The target was a transcriptional regulator of the MntR family from Lachnospiraceae. The site was largely helical, with methionine, leucine and aromatic side chains set among charged groups and bordered by loops.

Target sequence: MDPARGPEFRRSGKKRMRRRRQKRKAGKRTAERKRGWEMKAYETHESEENYLESILMLSIDHRNVRAIDIANMLGFSKPSVSVALKRLREEGKVEVDERGFLSLTETGLKIAQSTYEKHLVLTDVLVALGVNAYTASQDACRIEHVLSPESFSKIKEYYHAHCKVEPKV

Starting minibinder, 81 residues: NSYKKQLKFLAKEAKRLAKGLTPEEYKIFKKEYKYPLKEYKKVMSGGGDEADAQIIITMFFLLILKYARAIRERKRAEREA

Structure prediction before any mutation:
Amino acid sequence: MDPARGPEFRRSGKKRMRRRRQKRKAGKRTAERKRGWEMKAYETHESEENYLESILMLSIDHRNVRAIDIANMLGFSKPSVSVALKRLREEGKVEVDERGFLSLTETGLKIAQSTYEKHLVLTDVLVALGVNAYTASQDACRIEHVLSPESFSKIKEYYHAHCKVEPKV
Amino acid sequence: NSYKKQLKFLAKEAKRLAKGLTPEEYKIFKKEYKYPLKEYKKVMSGGGDEADAQIIITMFFLLILKYARAIRERKRAEREA
């Protein structure tokens, strides 16, 4: 007679099938519908940086920022945003007040400012190299989260020496 | 159509930021906003698809990114003065 764990082992196969069904739904859209914004946003430090950057950008002039604003900004579902914000709160990067308004902690703000600067600089460098603005922004969003501080520092030096000239008109 | 909701939000946010611009910044912003606004209206009226929408999403996002930084840095400088 099997041990008490026999039924659980058979149900393990069910759990794997449910996970495959979730992957199949995502997979149906993988080749055609994944975009830079959506491809970078997944349960990693890179994903967290996108949320923090978005809160910073939306917070200008004391705008009240809610989870739905982040979802609309990034094109994500509200349940996905809710999960990410919970993690960011637990990590001490985001605060949520009793009315649901988001703010960045000192730690969250530093990360958001760094990500924001990388996004601007990388986009401008790629455009200066002849990449169209759409492609440049998409690639910058992918690169900004994986770029070492050393590499970014050198890219920024290049940008200031060769690319930053005058206000755009 | 989630890309239309995103487009509408970003277009509105760019206009909100314009209220915080200096006259000099606003003059430049108006020139930069003209084309993506034209294309946005086409997409919202059914004249474009999701691929077209993604290009315009990117243009609005870049505008927001640029001018949110400009406003924040100016307000920081005002506090330090």
């Amino acid at each position: 007679m099997d041990p008490a764990r026999g039924p659980e082992f058979r149900r393990s196969g069910k759990k794997r099938m449910r996970r495959r069904r979730q992957k199949r739904k995502a997979g149906k859209r993988t080749a055609e519908r994944k975009r830079g914004w959506e491809m970078k946003a997944y349960e990693t430090h890179e994903s967290e940086e996108n949320y923090l950057e978005s809160i910073l950008m939306l917070s200008i002039d004391h705008r009240n920022v809610r989870a739905i604003d982040i979802a609309n900004m990034l094109g994500f579902s509200k349940p996905s945003v809710s999960v990410a914000l919970k993690r960011l709160r637990e990590e001490g990067k985001v605060e949520v007040d009793e009315r649901g308004f988001l703010s960045l902690t000192e730690t969250g703000l530093k990360i958001a400012q760094s990500t924001y600067e990388k996004h601007l600089v990388l986009t401008d460098v790629l455009v200066a190299l002849g990449v169209n603005a759409y492609t440049a922004s998409q690639d910058a969003c992918r690169i900004e989260h994986v770029l070492s501080p050393e590499s970014f520092s050198k890219i920024k030096e290049y940008y200031h020496a060769h690319c930053k000239v005058e206000p755009k008109v | 159509n989630s890309y239309k909701k995103q487009l509408k939000f970003l277009a509105k946010e760019a206009k909100r930021l314009a209220k915080g611009l200096t006259p000099e910044e606003y003059k430049i912003f108006k020139k930069e906003y003209k084309y993506p606004l034209k294309e946005y209206k086409k997409v919202m009226s059914g004249g474009g698809d999701e691929a077209d929408a993604q290009i315009i999403i990117t243009m609005f996002f870049l505008l927001i990114l640029k001018y949110a930084r400009a406003i924040r840095e100016r307000k920081r400088a005002e506090r330090e003065a």

The binder initially used two helices for contact. Helix 1 lay along target Leu58, Arg63 and Met73, helix 3 crossed target Met57, Tyr116 and His119, and both reached target Ile60. Each step made one or more replacements in the baseline, the best design up to that point. All structures and binding effects described here were computed, and none was measured experimentally.

## Step 1: position 13

Binder Glu13, on helix 1, lay against target Leu58 and formed a salt bridge with target Arg63. With the replacement Glu13 to Asp, the design was predicted to bind far worse and was set aside. No reliable pose emerged. Aspartate keeps the charge but is one methylene shorter, so the salt bridge probably depended on reach.

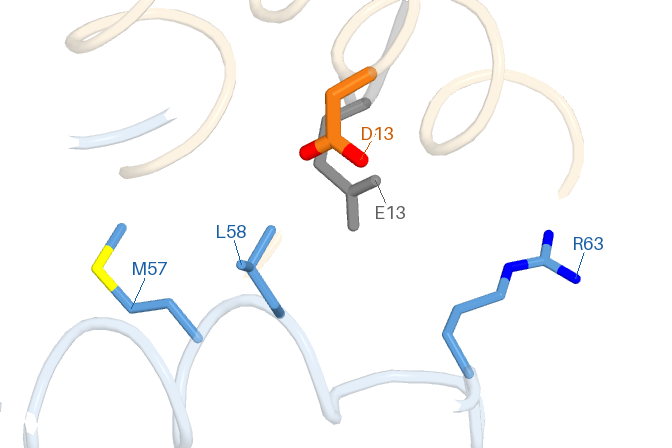
Glu13 to Asp near target Met57, Leu58 and Arg63, with the old side chain gray, the new one orange and target residues blue. These views use one predicted model apiece and draw its polar contacts as dashes; the description keeps to bonds found in a majority of the models.

## Step 2: position 9

Phe9 to Asn replaced a helix 1 ring that touched target Leu58, Asp69, Asn72 and Met73. The variant was a much poorer predicted binder and was dropped. Its placement was uncertain, plausibly because a small polar amide could not cover the same nonpolar surface.

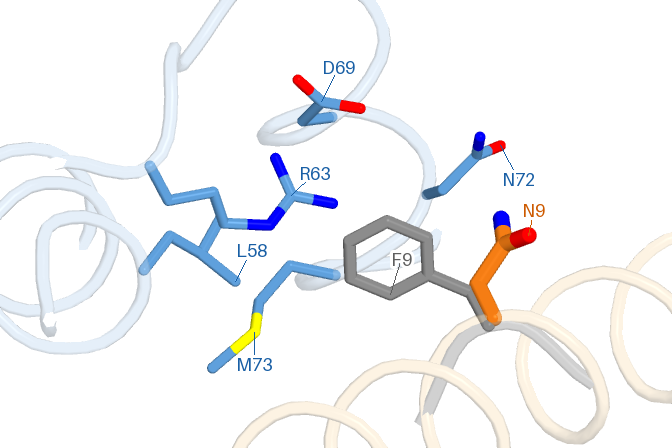
Phe9 to Asn, overlaid on the earlier pose, with target Leu58, Arg63, Asp69, Asn72 and Met73.

## Step 3: position 65

On helix 3, binder Leu65 contacted target Met57, Tyr116, His119 and Leu120, with a backbone hydrogen bond to Tyr116. Leu65 to Glu was predicted to stabilize the complex and entered the baseline. In a shifted pose, the glutamate still touched Met57, Tyr116 and His119 and gained a hydrogen bond to His119. That bond may have outweighed repulsion from nearby target Glu53.

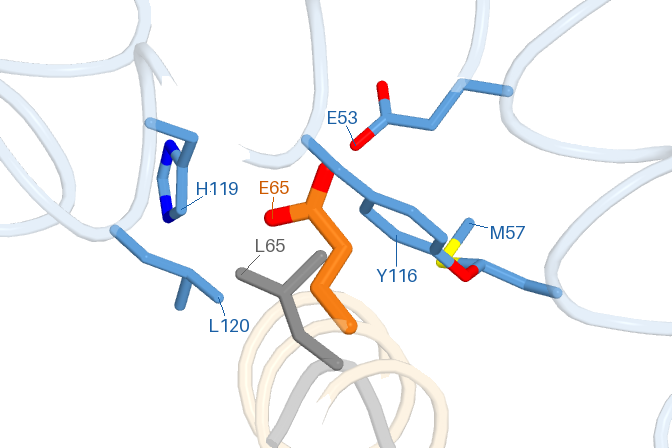
Leu65 to Glu among target Glu53, Met57, Tyr116, His119 and Leu120.

## Step 4: positions 5 and 10

Lys5 to His and Leu10 to Glu were made together on helix 1, where the lysine grazed target Asn72 and the leucine rested on target Met73. The pair was predicted to destabilize the complex severely and was discarded. No dependable pose was found. A charge against methionine was a plausible cause, though neither replacement was tested alone.

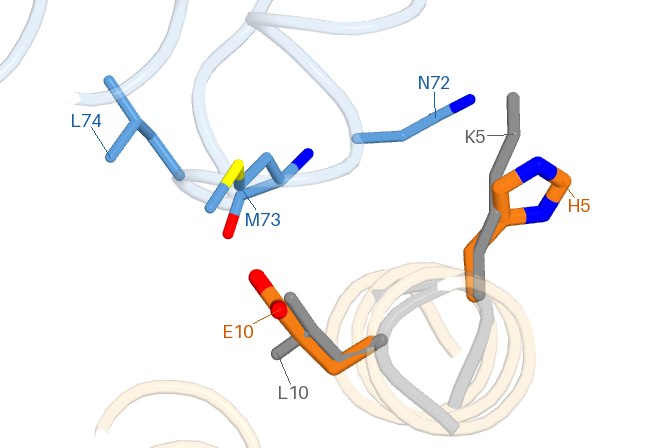
Lys5 to His and Leu10 to Glu, overlaid on the earlier pose, with target Asn72, Met73 and Leu74.

## Step 5: position 52

Asp52 to Phe altered a helix 3 residue with no persistent target contact. This design was predicted to bind much worse, so the baseline stood. The pose moved, but the phenylalanine found no steady partner either, and the contacts did not explain the loss.

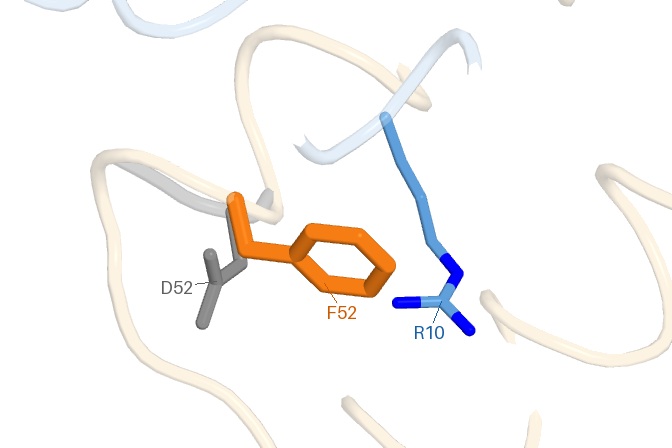
Asp52 to Phe near target Arg10, with the old binder overlaid on the new pose.

## Step 6: positions 17 and 66

Leu17 to Lys was combined with Lys66 to Ile. Binder Leu17, on helix 1, leaned on target Ile60, while Lys66, on helix 3, had no lasting target contact. The result was a far poorer predicted binder and was not kept. It could not be placed reliably. A charge beside Ile60 may have been unfavorable, but either replacement could have contributed.

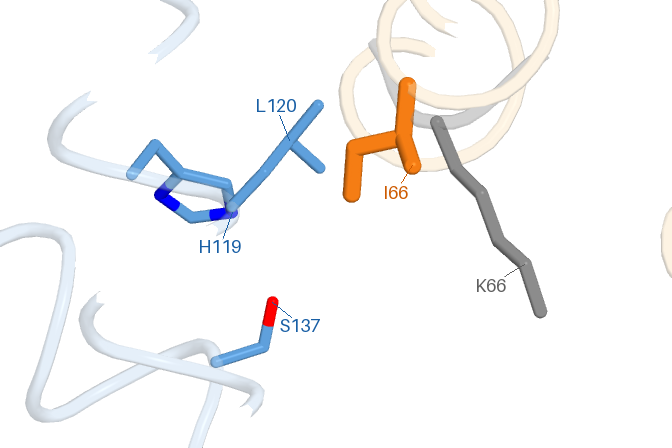
Lys66 to Ile, overlaid on the earlier pose, with target His119, Leu120 and Ser137.

## Step 7: position 16

Arg16 to Gly removed a helix 1 side chain that lay against target Arg63 despite their like charges. Predicted binding was essentially unchanged, and the baseline retained arginine. The pose shifted and the glycine made no steady contact, so lost packing and relieved repulsion may have roughly cancelled.

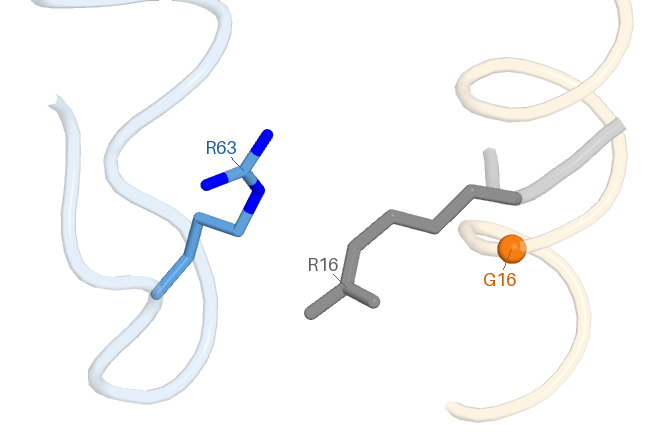
Arg16 to Gly beside target Arg63.

## Step 8: positions 17 and 58

This step paired Leu17 to Gly with Thr58 to Val. The leucine touched target Ile60, and the threonine, on helix 3, touched target Gln138. Together the replacements were predicted to destabilize the complex greatly, and both were dropped. The pose became uncertain. Glycine offers no side chain to Ile60 and tends to weaken helices, a likely cost that could not be separated from the valine's effect.

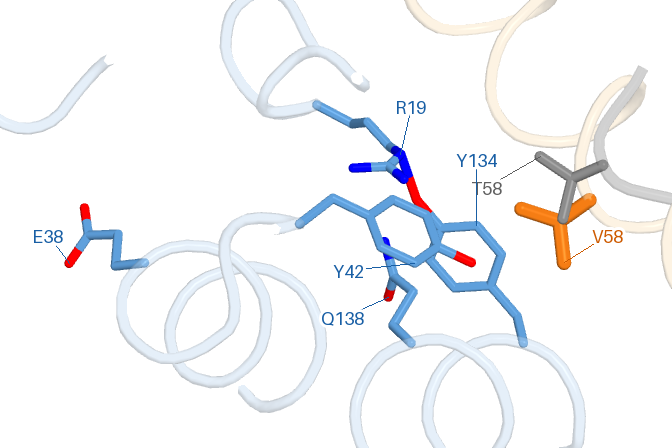
Thr58 to Val with target Arg19, Glu38, Tyr42, Tyr134 and Gln138.

## Step 9: positions 62 and 69

Leu62 to His and Arg69 to Val both fell on helix 3, where the leucine met target Ser137 and the arginine met target Tyr116 and Leu120. The variant was predicted to bind better and became the baseline, carrying Glu65 with it.

In the shifted pose, His62 only brushed target Gln138 and Val69 rested on Tyr116. Binder Arg72 lost its hydrogen bond to the backbone of target Leu56 and its contact with target Ile60. These changes did not account for the gain, and neither replacement could be credited alone.

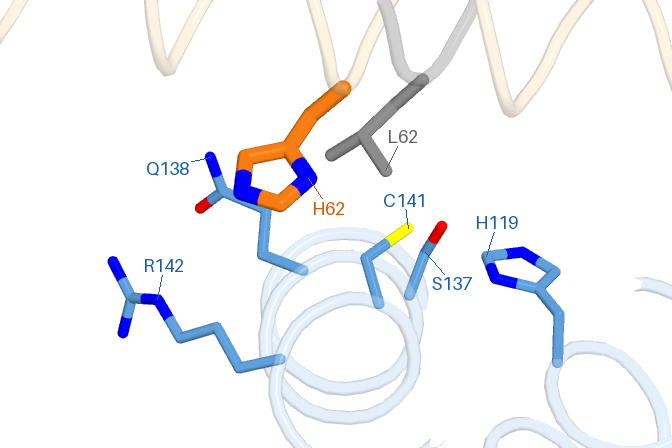
Leu62 to His with target His119, Ser137, Gln138, Cys141 and Arg142.

## Step 10: position 3

Binder Tyr3, early in helix 1, had no regular target partner. Tyr3 to Glu left predicted binding about the same and was not adopted. Although the pose moved, the glutamate also made no lasting contact, suggesting that this position contributed little.

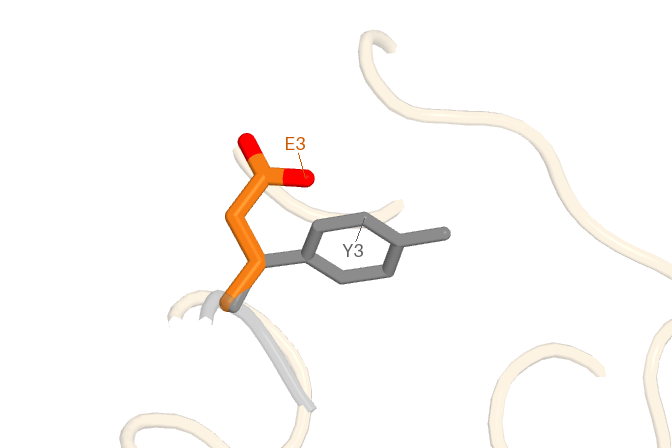
Tyr3 to Glu, with the old binder overlaid on the new pose and no target residue close enough to draw.

## Step 11: positions 32 and 61

Glu32 to Gly accompanied Phe61 to Leu. Binder Glu32, on helix 2, did not consistently touch the target, whereas Phe61, on helix 3, sat against target Met57, Met73 and Leu74. A much poorer predicted binder resulted, leaving the baseline intact. No trustworthy pose was obtained. Leucine may have underfilled the hydrophobic patch, or glycine may have loosened helix 2.

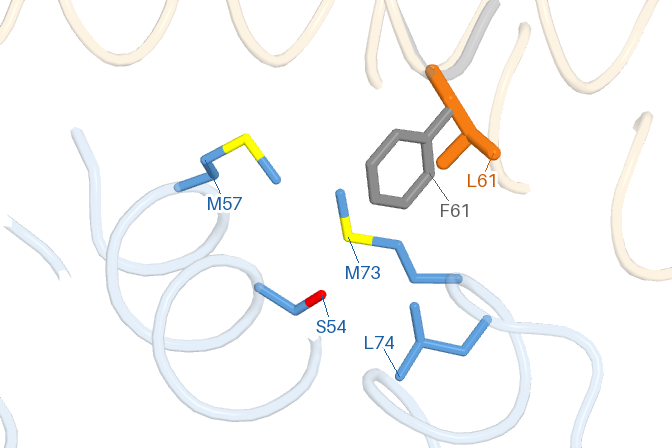
Phe61 to Leu, overlaid on the earlier pose, with target Ser54, Met57, Met73 and Leu74.

## Step 12: position 68

Ala68 to Gly removed a helix 3 methyl group that touched target Met57. The design was predicted to bind worse, and alanine stayed. As the binder shifted, the glycine barely reached target Ile60 and Tyr116, while binder Thr58 and Met59 gained contacts with target Gln138 and Tyr134, respectively. These apparently did not make up for alanine's fit and helical preference.

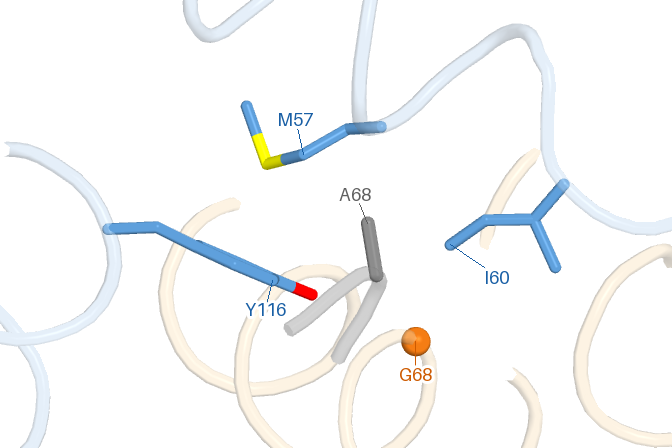
Ala68 to Gly near target Met57, Ile60 and Tyr116.

## Step 13: position 17

Leu17 to Tyr changed the helix 1 contact with target Ile60 in isolation. It was predicted to destabilize the complex markedly and was not retained.

The tyrosine nevertheless touched Ile60 and hydrogen-bonded to the backbone of target Met57. In the altered pose, binder Val69 gained a backbone hydrogen bond to target Tyr116 and binder Arg72 regained Ile60, but binder Ala68 left Met57. The ring may have displaced the binder from a fit that leucine allowed, at a cost the added bonds did not repay.

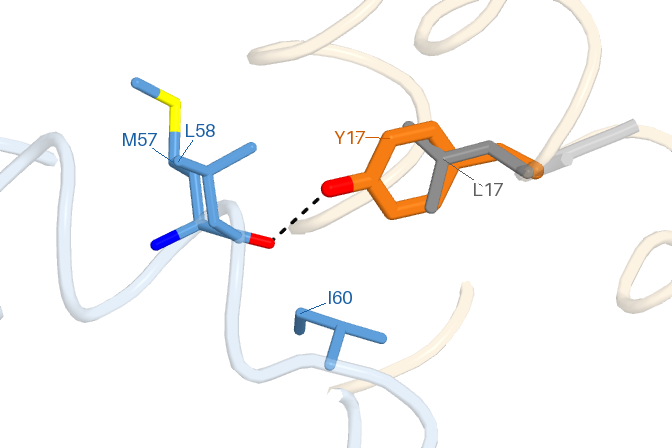
Leu17 to Tyr near target Met57, Leu58 and Ile60, with the old binder overlaid on the new pose.

## Step 14: position 68

Ala68 to Leu enlarged the helix 3 side chain facing target Met57. Predicted to bind far worse, the variant was set aside. It had no well-defined pose. Taken with the glycine result, this suggested a space suited to a methyl group and too tight for leucine.

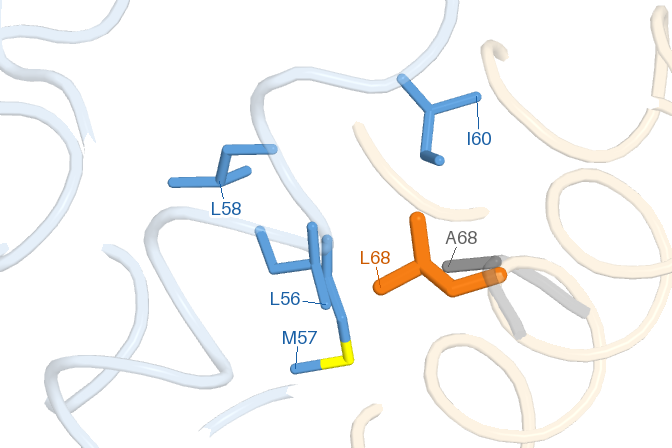
Ala68 to Leu, overlaid on the earlier pose, with target Leu56, Met57, Leu58 and Ile60.

## Step 15: position 72

Binder Arg72, on helix 3, rested against target Leu56. Arg72 to Tyr gave a better predicted binder and joined the baseline. With a shift in pose, the ring contacted target Leu56, Ile60 and Tyr116, and the residue hydrogen-bonded to target Gln113. Tyrosine probably suited this spot by offering a broad nonpolar face with a polar tip.

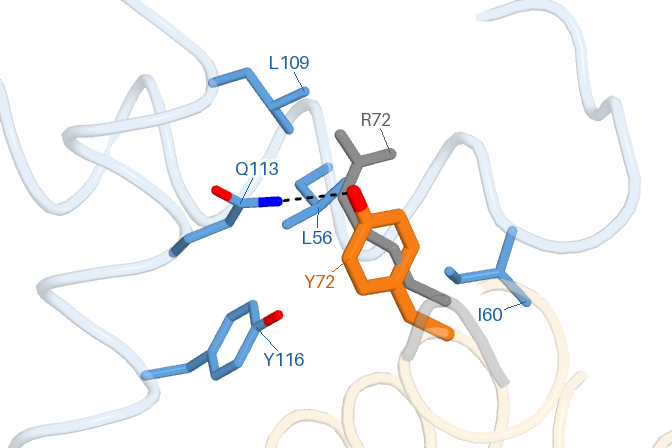
Arg72 to Tyr among target Leu56, Ile60, Leu109, Gln113 and Tyr116.

## The resulting design

The best design combined Leu62 to His, Leu65 to Glu, Arg69 to Val and Arg72 to Tyr, and was predicted to bind far better than the starting minibinder.

Final sequence: NSYKKQLKFLAKEAKRLAKGLTPEEYKIFKKEYKYPLKEYKKVMSGGGDEADAQIIITMFFHLIEKYAVAIYERKRAEREA

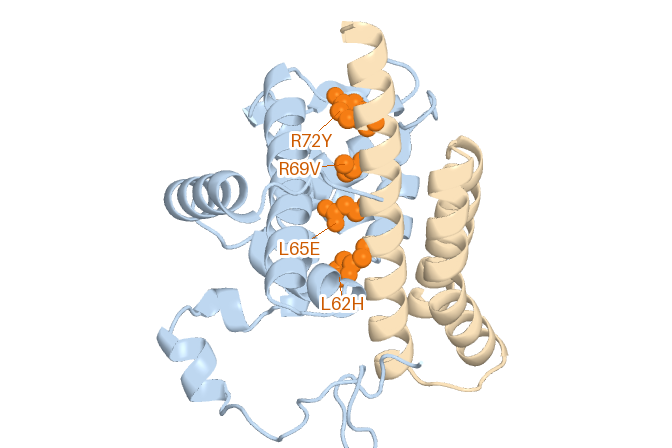
The whole final complex, with the target pale blue, the binder pale orange and side chains that differ from the start as orange spheres.

On binder helix 1, the predictions favored an aromatic ring at position 9 against target Leu58 and Met73, an acid long enough at 13 to reach target Arg63, and leucine at 17 beside target Ile60. Leucine at 10 also appeared useful against Met73, although it was changed only as part of a pair.

On helix 3, they favored glutamate at 65 to bond with target His119, alanine at 68 against target Met57, and tyrosine at 72 to join nonpolar packing with a bond to target Gln113. Paired replacements gave less direct support for phenylalanine at 61 on the target's methionine patch, valine at 69 on target Tyr116, and histidine at 62, which in the final model bonded to the backbone of target Gln138.

The predictions argued against shortening the side chains at 9 and 13, resizing position 68, or placing tyrosine at 17 or phenylalanine at 52, and more tentatively against charges at 10 and 17. Overall, they favored side chains sized to the target's nonpolar surface, with hydrogen bonds that accompanied that fit without disturbing it.